# Substitutions in a nanobody against a Glutamicibacter dehydratase

The target is a putative pterin-4-alpha-carbinolamine dehydratase from Glutamicibacter.

Target sequence: MTSTGPLPRIESGQVPADLPDWMRDDRGLRAAYRFDSSSTALQFIVQVGLRAEQDNRHPHLDWRITTVELRLAPNQPERLSAPEMQLARHISIEASKLDAQVITGNQ

Starting nanobody (VHH): EVQLVESGGGLVQPGRSLTLSCAASGFIFSFDPMGWYRQAPGKQRELVAAIISEFTAYADSVKGRFTISRDNAKNSIYLQMNSLRPEDTALYYCAKAKDAGSILFRREDMAYWGQGTQVTVSS

The site is a helical stretch of the target, S39 to Q54, with the loop and strand that follow. In the starting model, binder F31, I52, F55 and A57 cover a hydrophobic stripe formed by target L42, V46 and L50. CDR3 reaches across target I45 and G49 toward H58 and P59, while binder D60 forms a salt bridge with target R51.

Numbering is sequential along each chain and follows no antibody scheme. Every substitution is made in the binder, on the best design so far, called the template. All structures and binding effects are computed, and none has been tested experimentally.

## Trial 1: A57->L and A59->E

Modelled with the target, this variant appears to be a far weaker binder. In CDR2, A57 sits against target V46, Q47 and L50, and A59 grazes target L50 and Q54. The variant has no reliable pose. Leucine may crowd the helix, or glutamate may sit poorly beside target L50.

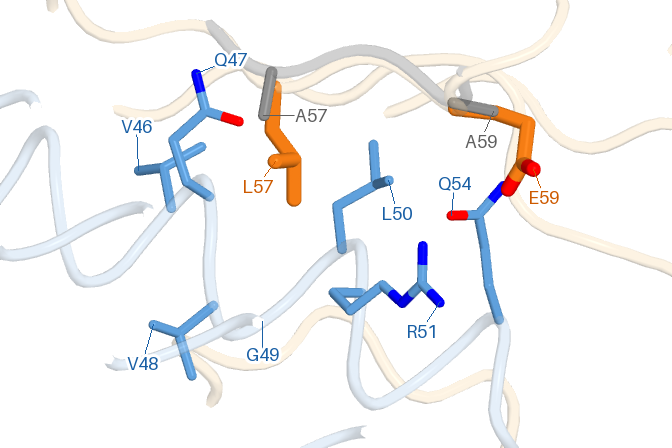
A57->L and A59->E overlaid on the template pose near target V46, Q47, L50 and Q54, with old side chains gray, new ones orange and target residues blue. Dashes in these pictures mark polar contacts in a single prediction; only those that persist from model to model count as bonds in the text.

## Trial 2: S102->T

Predicted target engagement improves, and the variant becomes the template. Neither side chain at this CDR3 position holds a steady contact, but its neighbours shift. Binder I103 loses target I45 and W63, and binder L104 loses target L61. Binder R107 now rests against target E53, which binder E108 also approaches. The branched threonine may act by reshaping the loop.

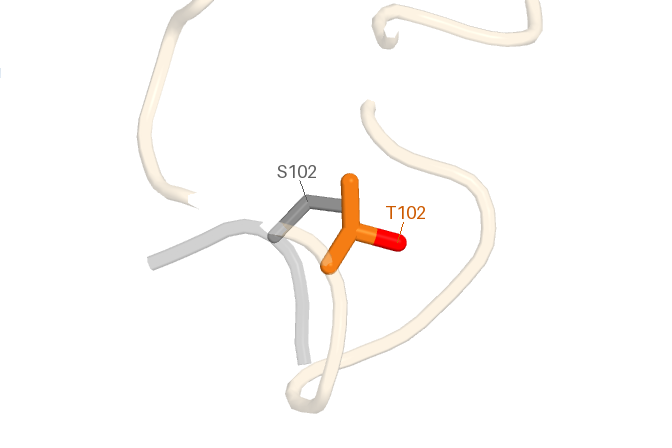
S102->T, with no target residue close enough to draw.

## Trial 3: T56->K and L104->I

With these substitutions, binding is expected to be severely compromised. In the template, T56 makes a backbone hydrogen bond to target Q47, and L104 touches target I45. The variant cannot be placed with confidence. Either the new charge in CDR2 or branching nearer the CDR3 backbone could be responsible.

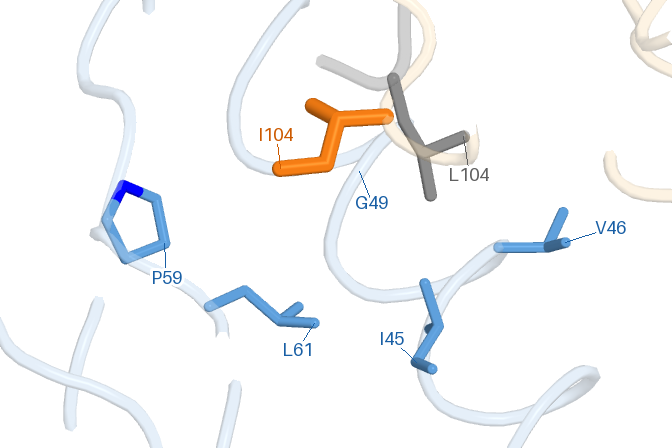
L104->I beside target I45, V46, G49, P59 and L61.

## Trial 4: F55->Q and L104->Y

The binder bearing this pair is predicted to fall far below the template. F55 lies across target S39, L42 and Q43, and L104 meets target I45, but the variant's docking is uncertain. Glutamine gives up a flat nonpolar surface, while tyrosine may be too bulky for its site.

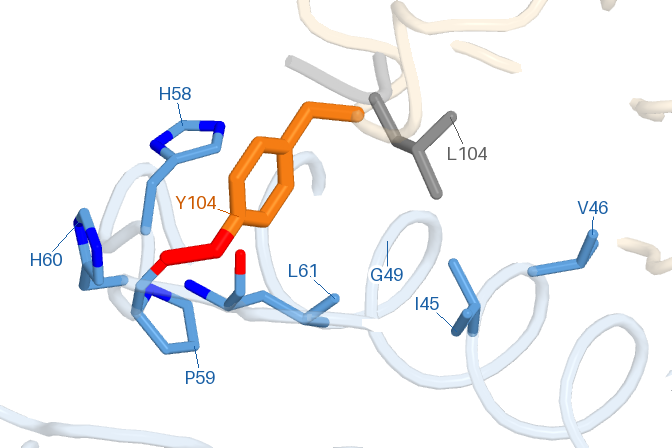
L104->Y near target I45, G49, H58, P59 and L61.

## Trial 5: E108->S

The binder with S108 underperforms the template by a wide predicted margin. E108, in CDR3, lies near target E53, so removing its charge might be expected to relieve repulsion. Instead, no dependable pose emerges. The contacts do not explain this result.

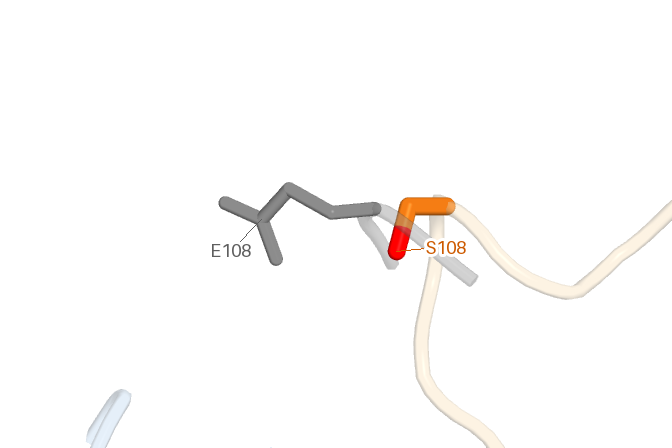
E108->S, with no target residue within drawing range.

## Trial 6: F31->S and L104->D

In the modelled complex, this variant looks like a much weaker binder. The template sets F31 of CDR1 against target L42 and L104 against target I45, whereas the variant has no well-defined placement. Both substitutions offer polar groups to nonpolar partners, and burying aspartate is likely to be costly.

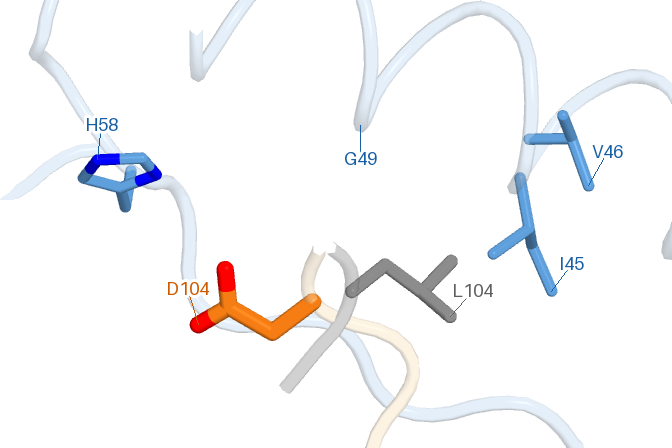
L104->D beside target I45, V46, G49 and H58.

## Trial 7: F55->N and A59->S

Computed engagement drops sharply relative to the template, leaving the pose unresolved. Asparagine probably cannot replace the F55 ring over target S39, L42 and Q43. Serine adds a hydroxyl where A59 only brushes target L50 and Q54, and may share the blame.

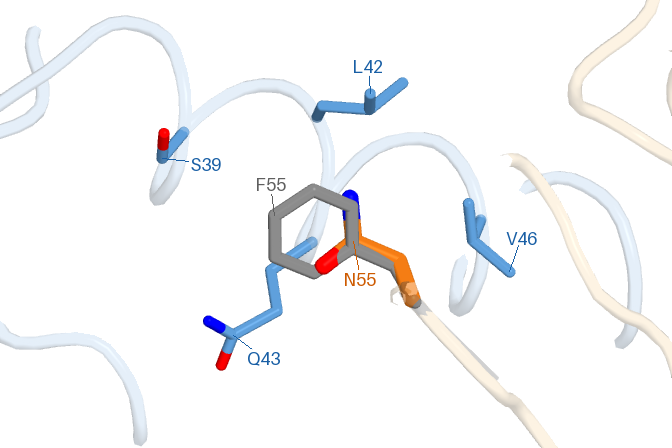
F55->N overlaid on the template pose, with target S39, L42, Q43 and V46.

## Trial 8: F55->D and A59->H

If this pair were adopted, predicted binding would suffer badly. The variant gives no trustworthy contacts to compare. Aspartate puts a charge where F55 covers target L42, and histidine needs more room than A59 beside target L50 and Q54. Either could disrupt the fit of CDR2.

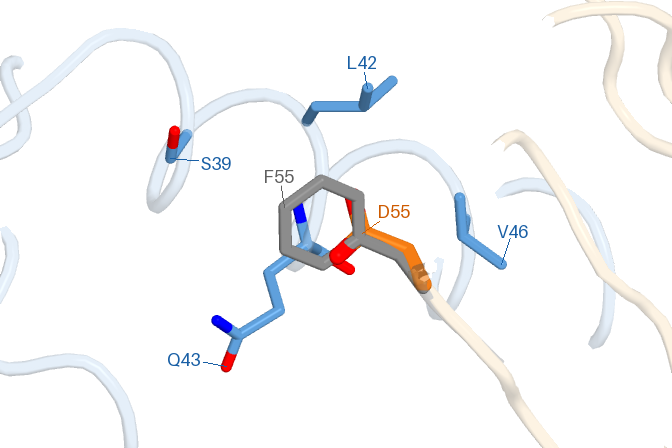
F55->D superimposed on the template pose near target S39, L42, Q43 and V46.

## Trial 9: I52->L and A97->G

The binder bearing these substitutions is predicted to perform about like the template, which stays. I52 touches target V46, and L52 reaches target L42 as well, without evident benefit. Binder position 97 has no persistent contact before or after. A hydrophobic residue of the same size seems tolerable at 52.

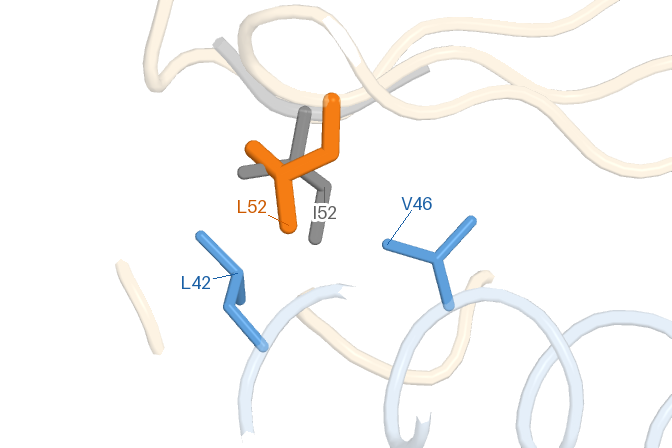
I52->L beside target L42 and V46.

## Trial 10: S53->D and L104->M

The binder with this pair is predicted to outbind the template, and both substitutions carry forward. Binder position 53 makes no steady contact in either form. L104 touches target I45, whereas M104 lies against target G49 and P59, and binder I103 regains target I45. Flexible methionine may suit the shallow surface over the glycine, although D53 could contribute indirectly.

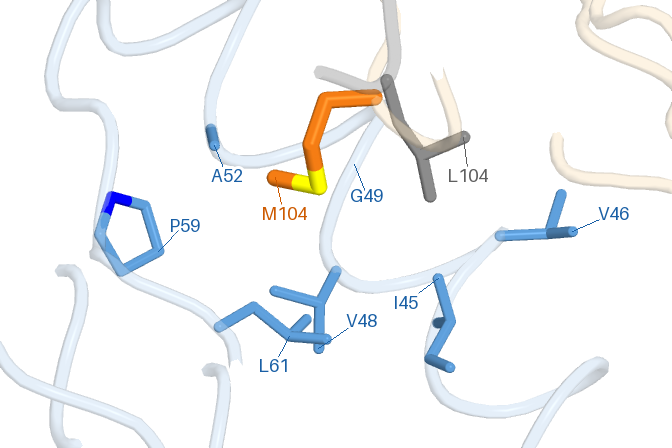
L104->M among target I45, V48, G49, P59 and L61.

## Trial 11: I52->L and M104->L

Modelled with the target, this variant seems a weaker binder. L52 keeps the contacts of I52 with target L42 and V46. L104 retains target G49 but loses the contact that M104 makes with target P59. This suggests that methionine's reach matters, though the trial does not isolate it.

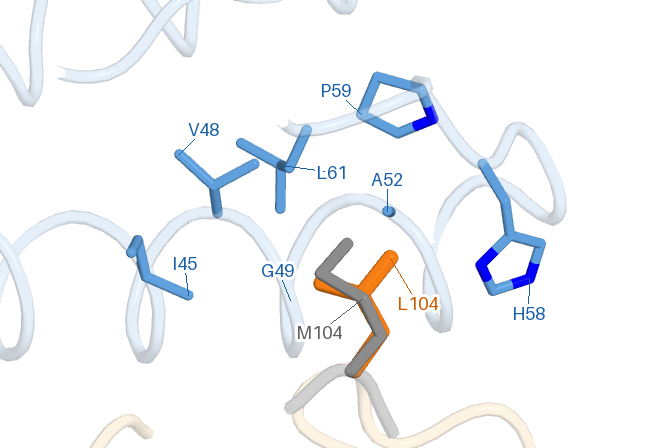
M104->L near target V48, G49, H58 and P59.

## Trial 12: F29->S and E108->S

Predicted engagement rises, and this variant becomes the template. Position 29, in CDR1, has no stable target contact before or after. S108 removes the negative charge near target E53 and makes no steady contact itself. Relief of repulsion cannot be the whole explanation, since E108->S alone fares far worse in trial 5. The difference may come from S29, or from the D53 and M104 now in the binder.

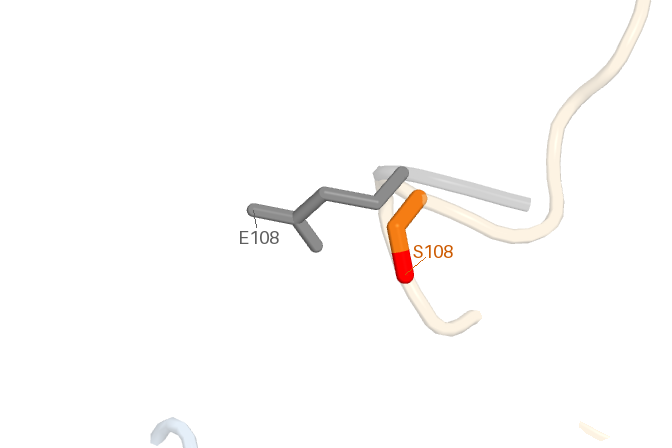
E108->S, with no target residue near enough to show.

## Trial 13: I52->M

With this single substitution, binding is expected to be greatly impaired. M52 touches target L42 and V46 just as I52 does, but binder Y37, in the framework, loses its contact with target E53. The longer side chain may shift how the nanobody sits on the helix.

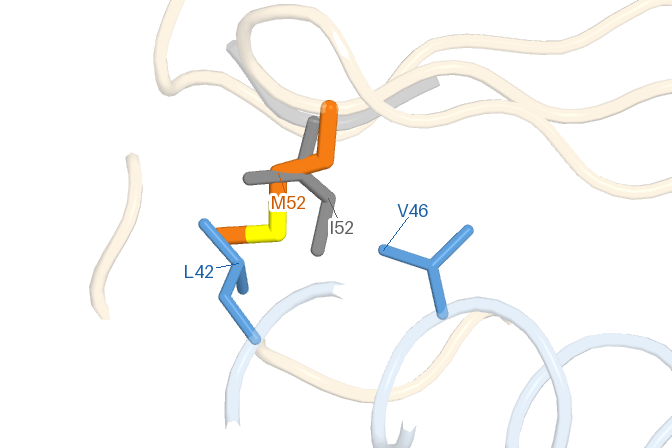
I52->M beside target L42 and V46.

## Trial 14: A59->G and F105->V

The binder bearing this pair trails far behind the template in the prediction and finds no convincing pose. F105 covers target V46 and G49, where the absence of a glycine side chain leaves room for a ring. Valine may be too short to fill that space. G59 also gives up the methyl group that skims target L50 and Q54.

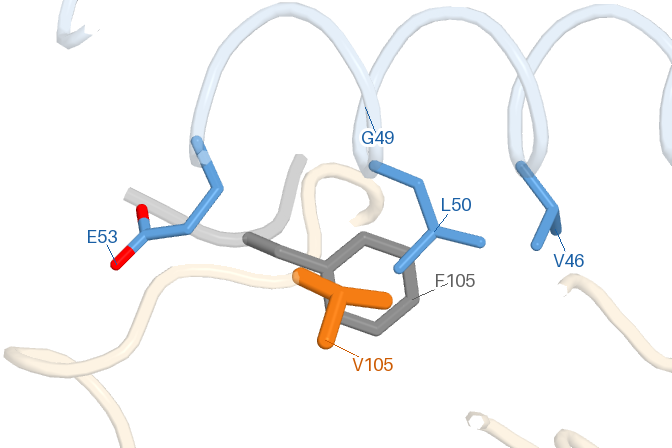
F105->V near target V46, G49, L50 and E53.

## Trial 15: A57->Y and F105->Q

The binder with these substitutions is computed to bind far less well than the template, and its placement is uncertain. Tyrosine probably overfills the space A57 occupies against target V46, Q47 and L50. Glutamine brings a polar amide where F105 covers target V46 and G49.

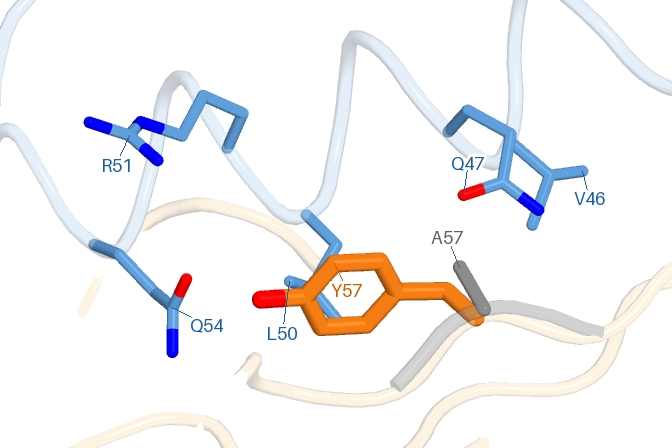
A57->Y overlaid on the template pose, with target V46, Q47, L50, R51 and Q54.

## Trial 16: A59->T and F105->S

This variant, as modelled, is seemingly a far weaker binder, with no reliable binding geometry. Serine removes the ring over target V46 and G49, and threonine adds bulk beside target L50 and Q54. Loss of F105 is a plausible cause, though again it is not tested alone.

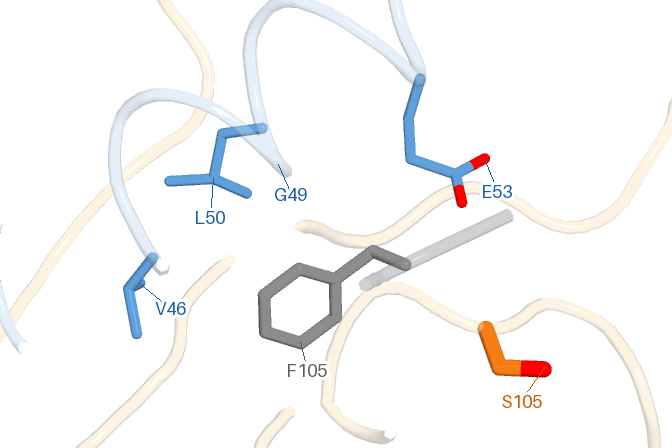
F105->S near target V46, G49, L50 and E53.

## Trial 17: T102->A and I103->V

Computed engagement improves, and both substitutions enter the template. Binder position 102 still has no steady contact. I103 touches target I45 and L61, while V103 keeps only I45. Binder M104 gains target V48 and H58, although binder F105 loses target V46 and binder R107 loses its backbone hydrogen bond to target E53. Smaller neighbours may let the methionine settle more closely.

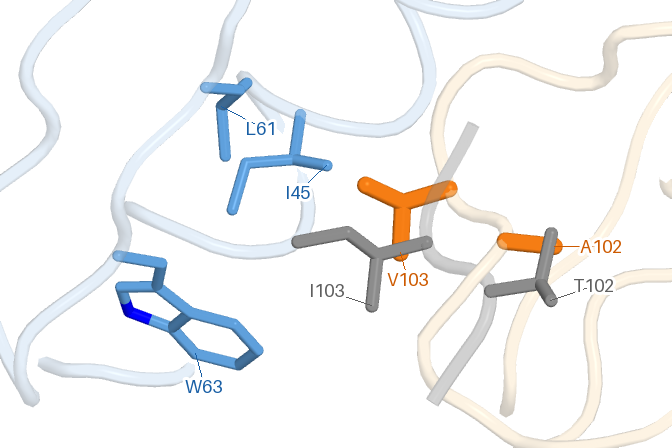
T102->A and I103->V, with target I45, L61 and W63.

## Trial 18: M104->N and F105->R

If these substitutions were kept, predicted binding would be heavily compromised. M104 spans target V48, G49, H58 and P59, and F105 also rests on target G49. The variant cannot be docked reliably, probably because an amide and a charged group replace the hydrophobic centre of CDR3.

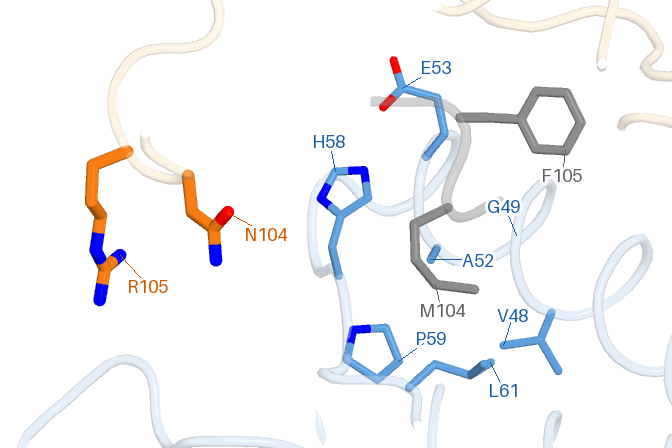
M104->N and F105->R overlaid on the template pose near target V48, G49, E53, H58 and P59.

## Trial 19: F105->W and R106->Y

The binder bearing this pair is predicted to underperform the template by a large margin. Where F105 touches only target G49, W105 adds target I45 and V46. Y106 keeps the contact of R106 with target H58 and hydrogen bonds to the backbone of target P59, and binder R107 recovers its backbone bond to target E53. However, binder M104 loses target V48, G49 and H58. The new rings may gain their contacts by displacing a more valuable one.

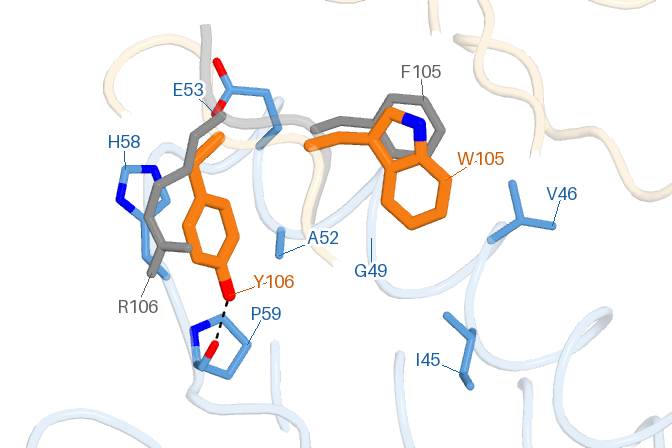
F105->W and R106->Y beside target I45, V46, G49, H58 and P59.

## The resulting design

The best design is that of trial 17, which has a confidently modelled interface and is predicted to bind far better than the start. It carries F29->S, S53->D, S102->A (by way of threonine), I103->V, L104->M and E108->S.

Final sequence: EVQLVESGGGLVQPGRSLTLSCAASGFISSFDPMGWYRQAPGKQRELVAAIIDEFTAYADSVKGRFTISRDNAKNSIYLQMNSLRPEDTALYYCAKAKDAGAVMFRRSDMAYWGQGTQVTVSS

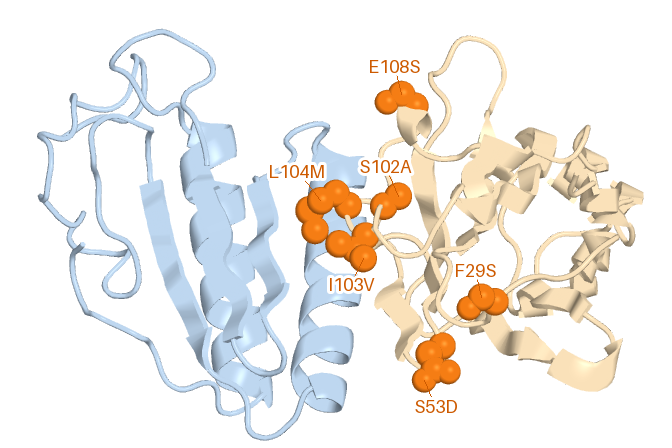
The final complex, with the target pale blue, the binder pale orange and side chains that differ from the start as orange spheres.

## What this target wants from a binder

The predictions favor closely fitted hydrophobic cover along the helix. Binder F31 and F55 bring rings to target L42, binder I52 bridges target L42 and V46, and the small binder A57 fits against target V46, Q47 and L50. At binder position 52, leucine appears tolerable at best and methionine is strongly disfavored. Alanine remains the safest choice at 57 and 59.

In CDR3, they favor a compact aliphatic residue at 103 against target I45, methionine at 104 reaching target V48, G49, H58 and P59, and phenylalanine at 105 over target G49. Polar contacts border this core: binder D60 and R107 form salt bridges with target R51 and E53, respectively, though neither is tested by substitution.

The predictions disfavor variants with polar or charged residues at binder positions 31, 55, 104 or 105, bulk at 57, or larger rings next to M104. Most of this evidence comes from paired substitutions, so individual preferences are inferences. Extra contacts do not guarantee better predicted binding, and positions with little direct contact, such as binder 102 and 108, can still matter and are best judged in the context of the whole design.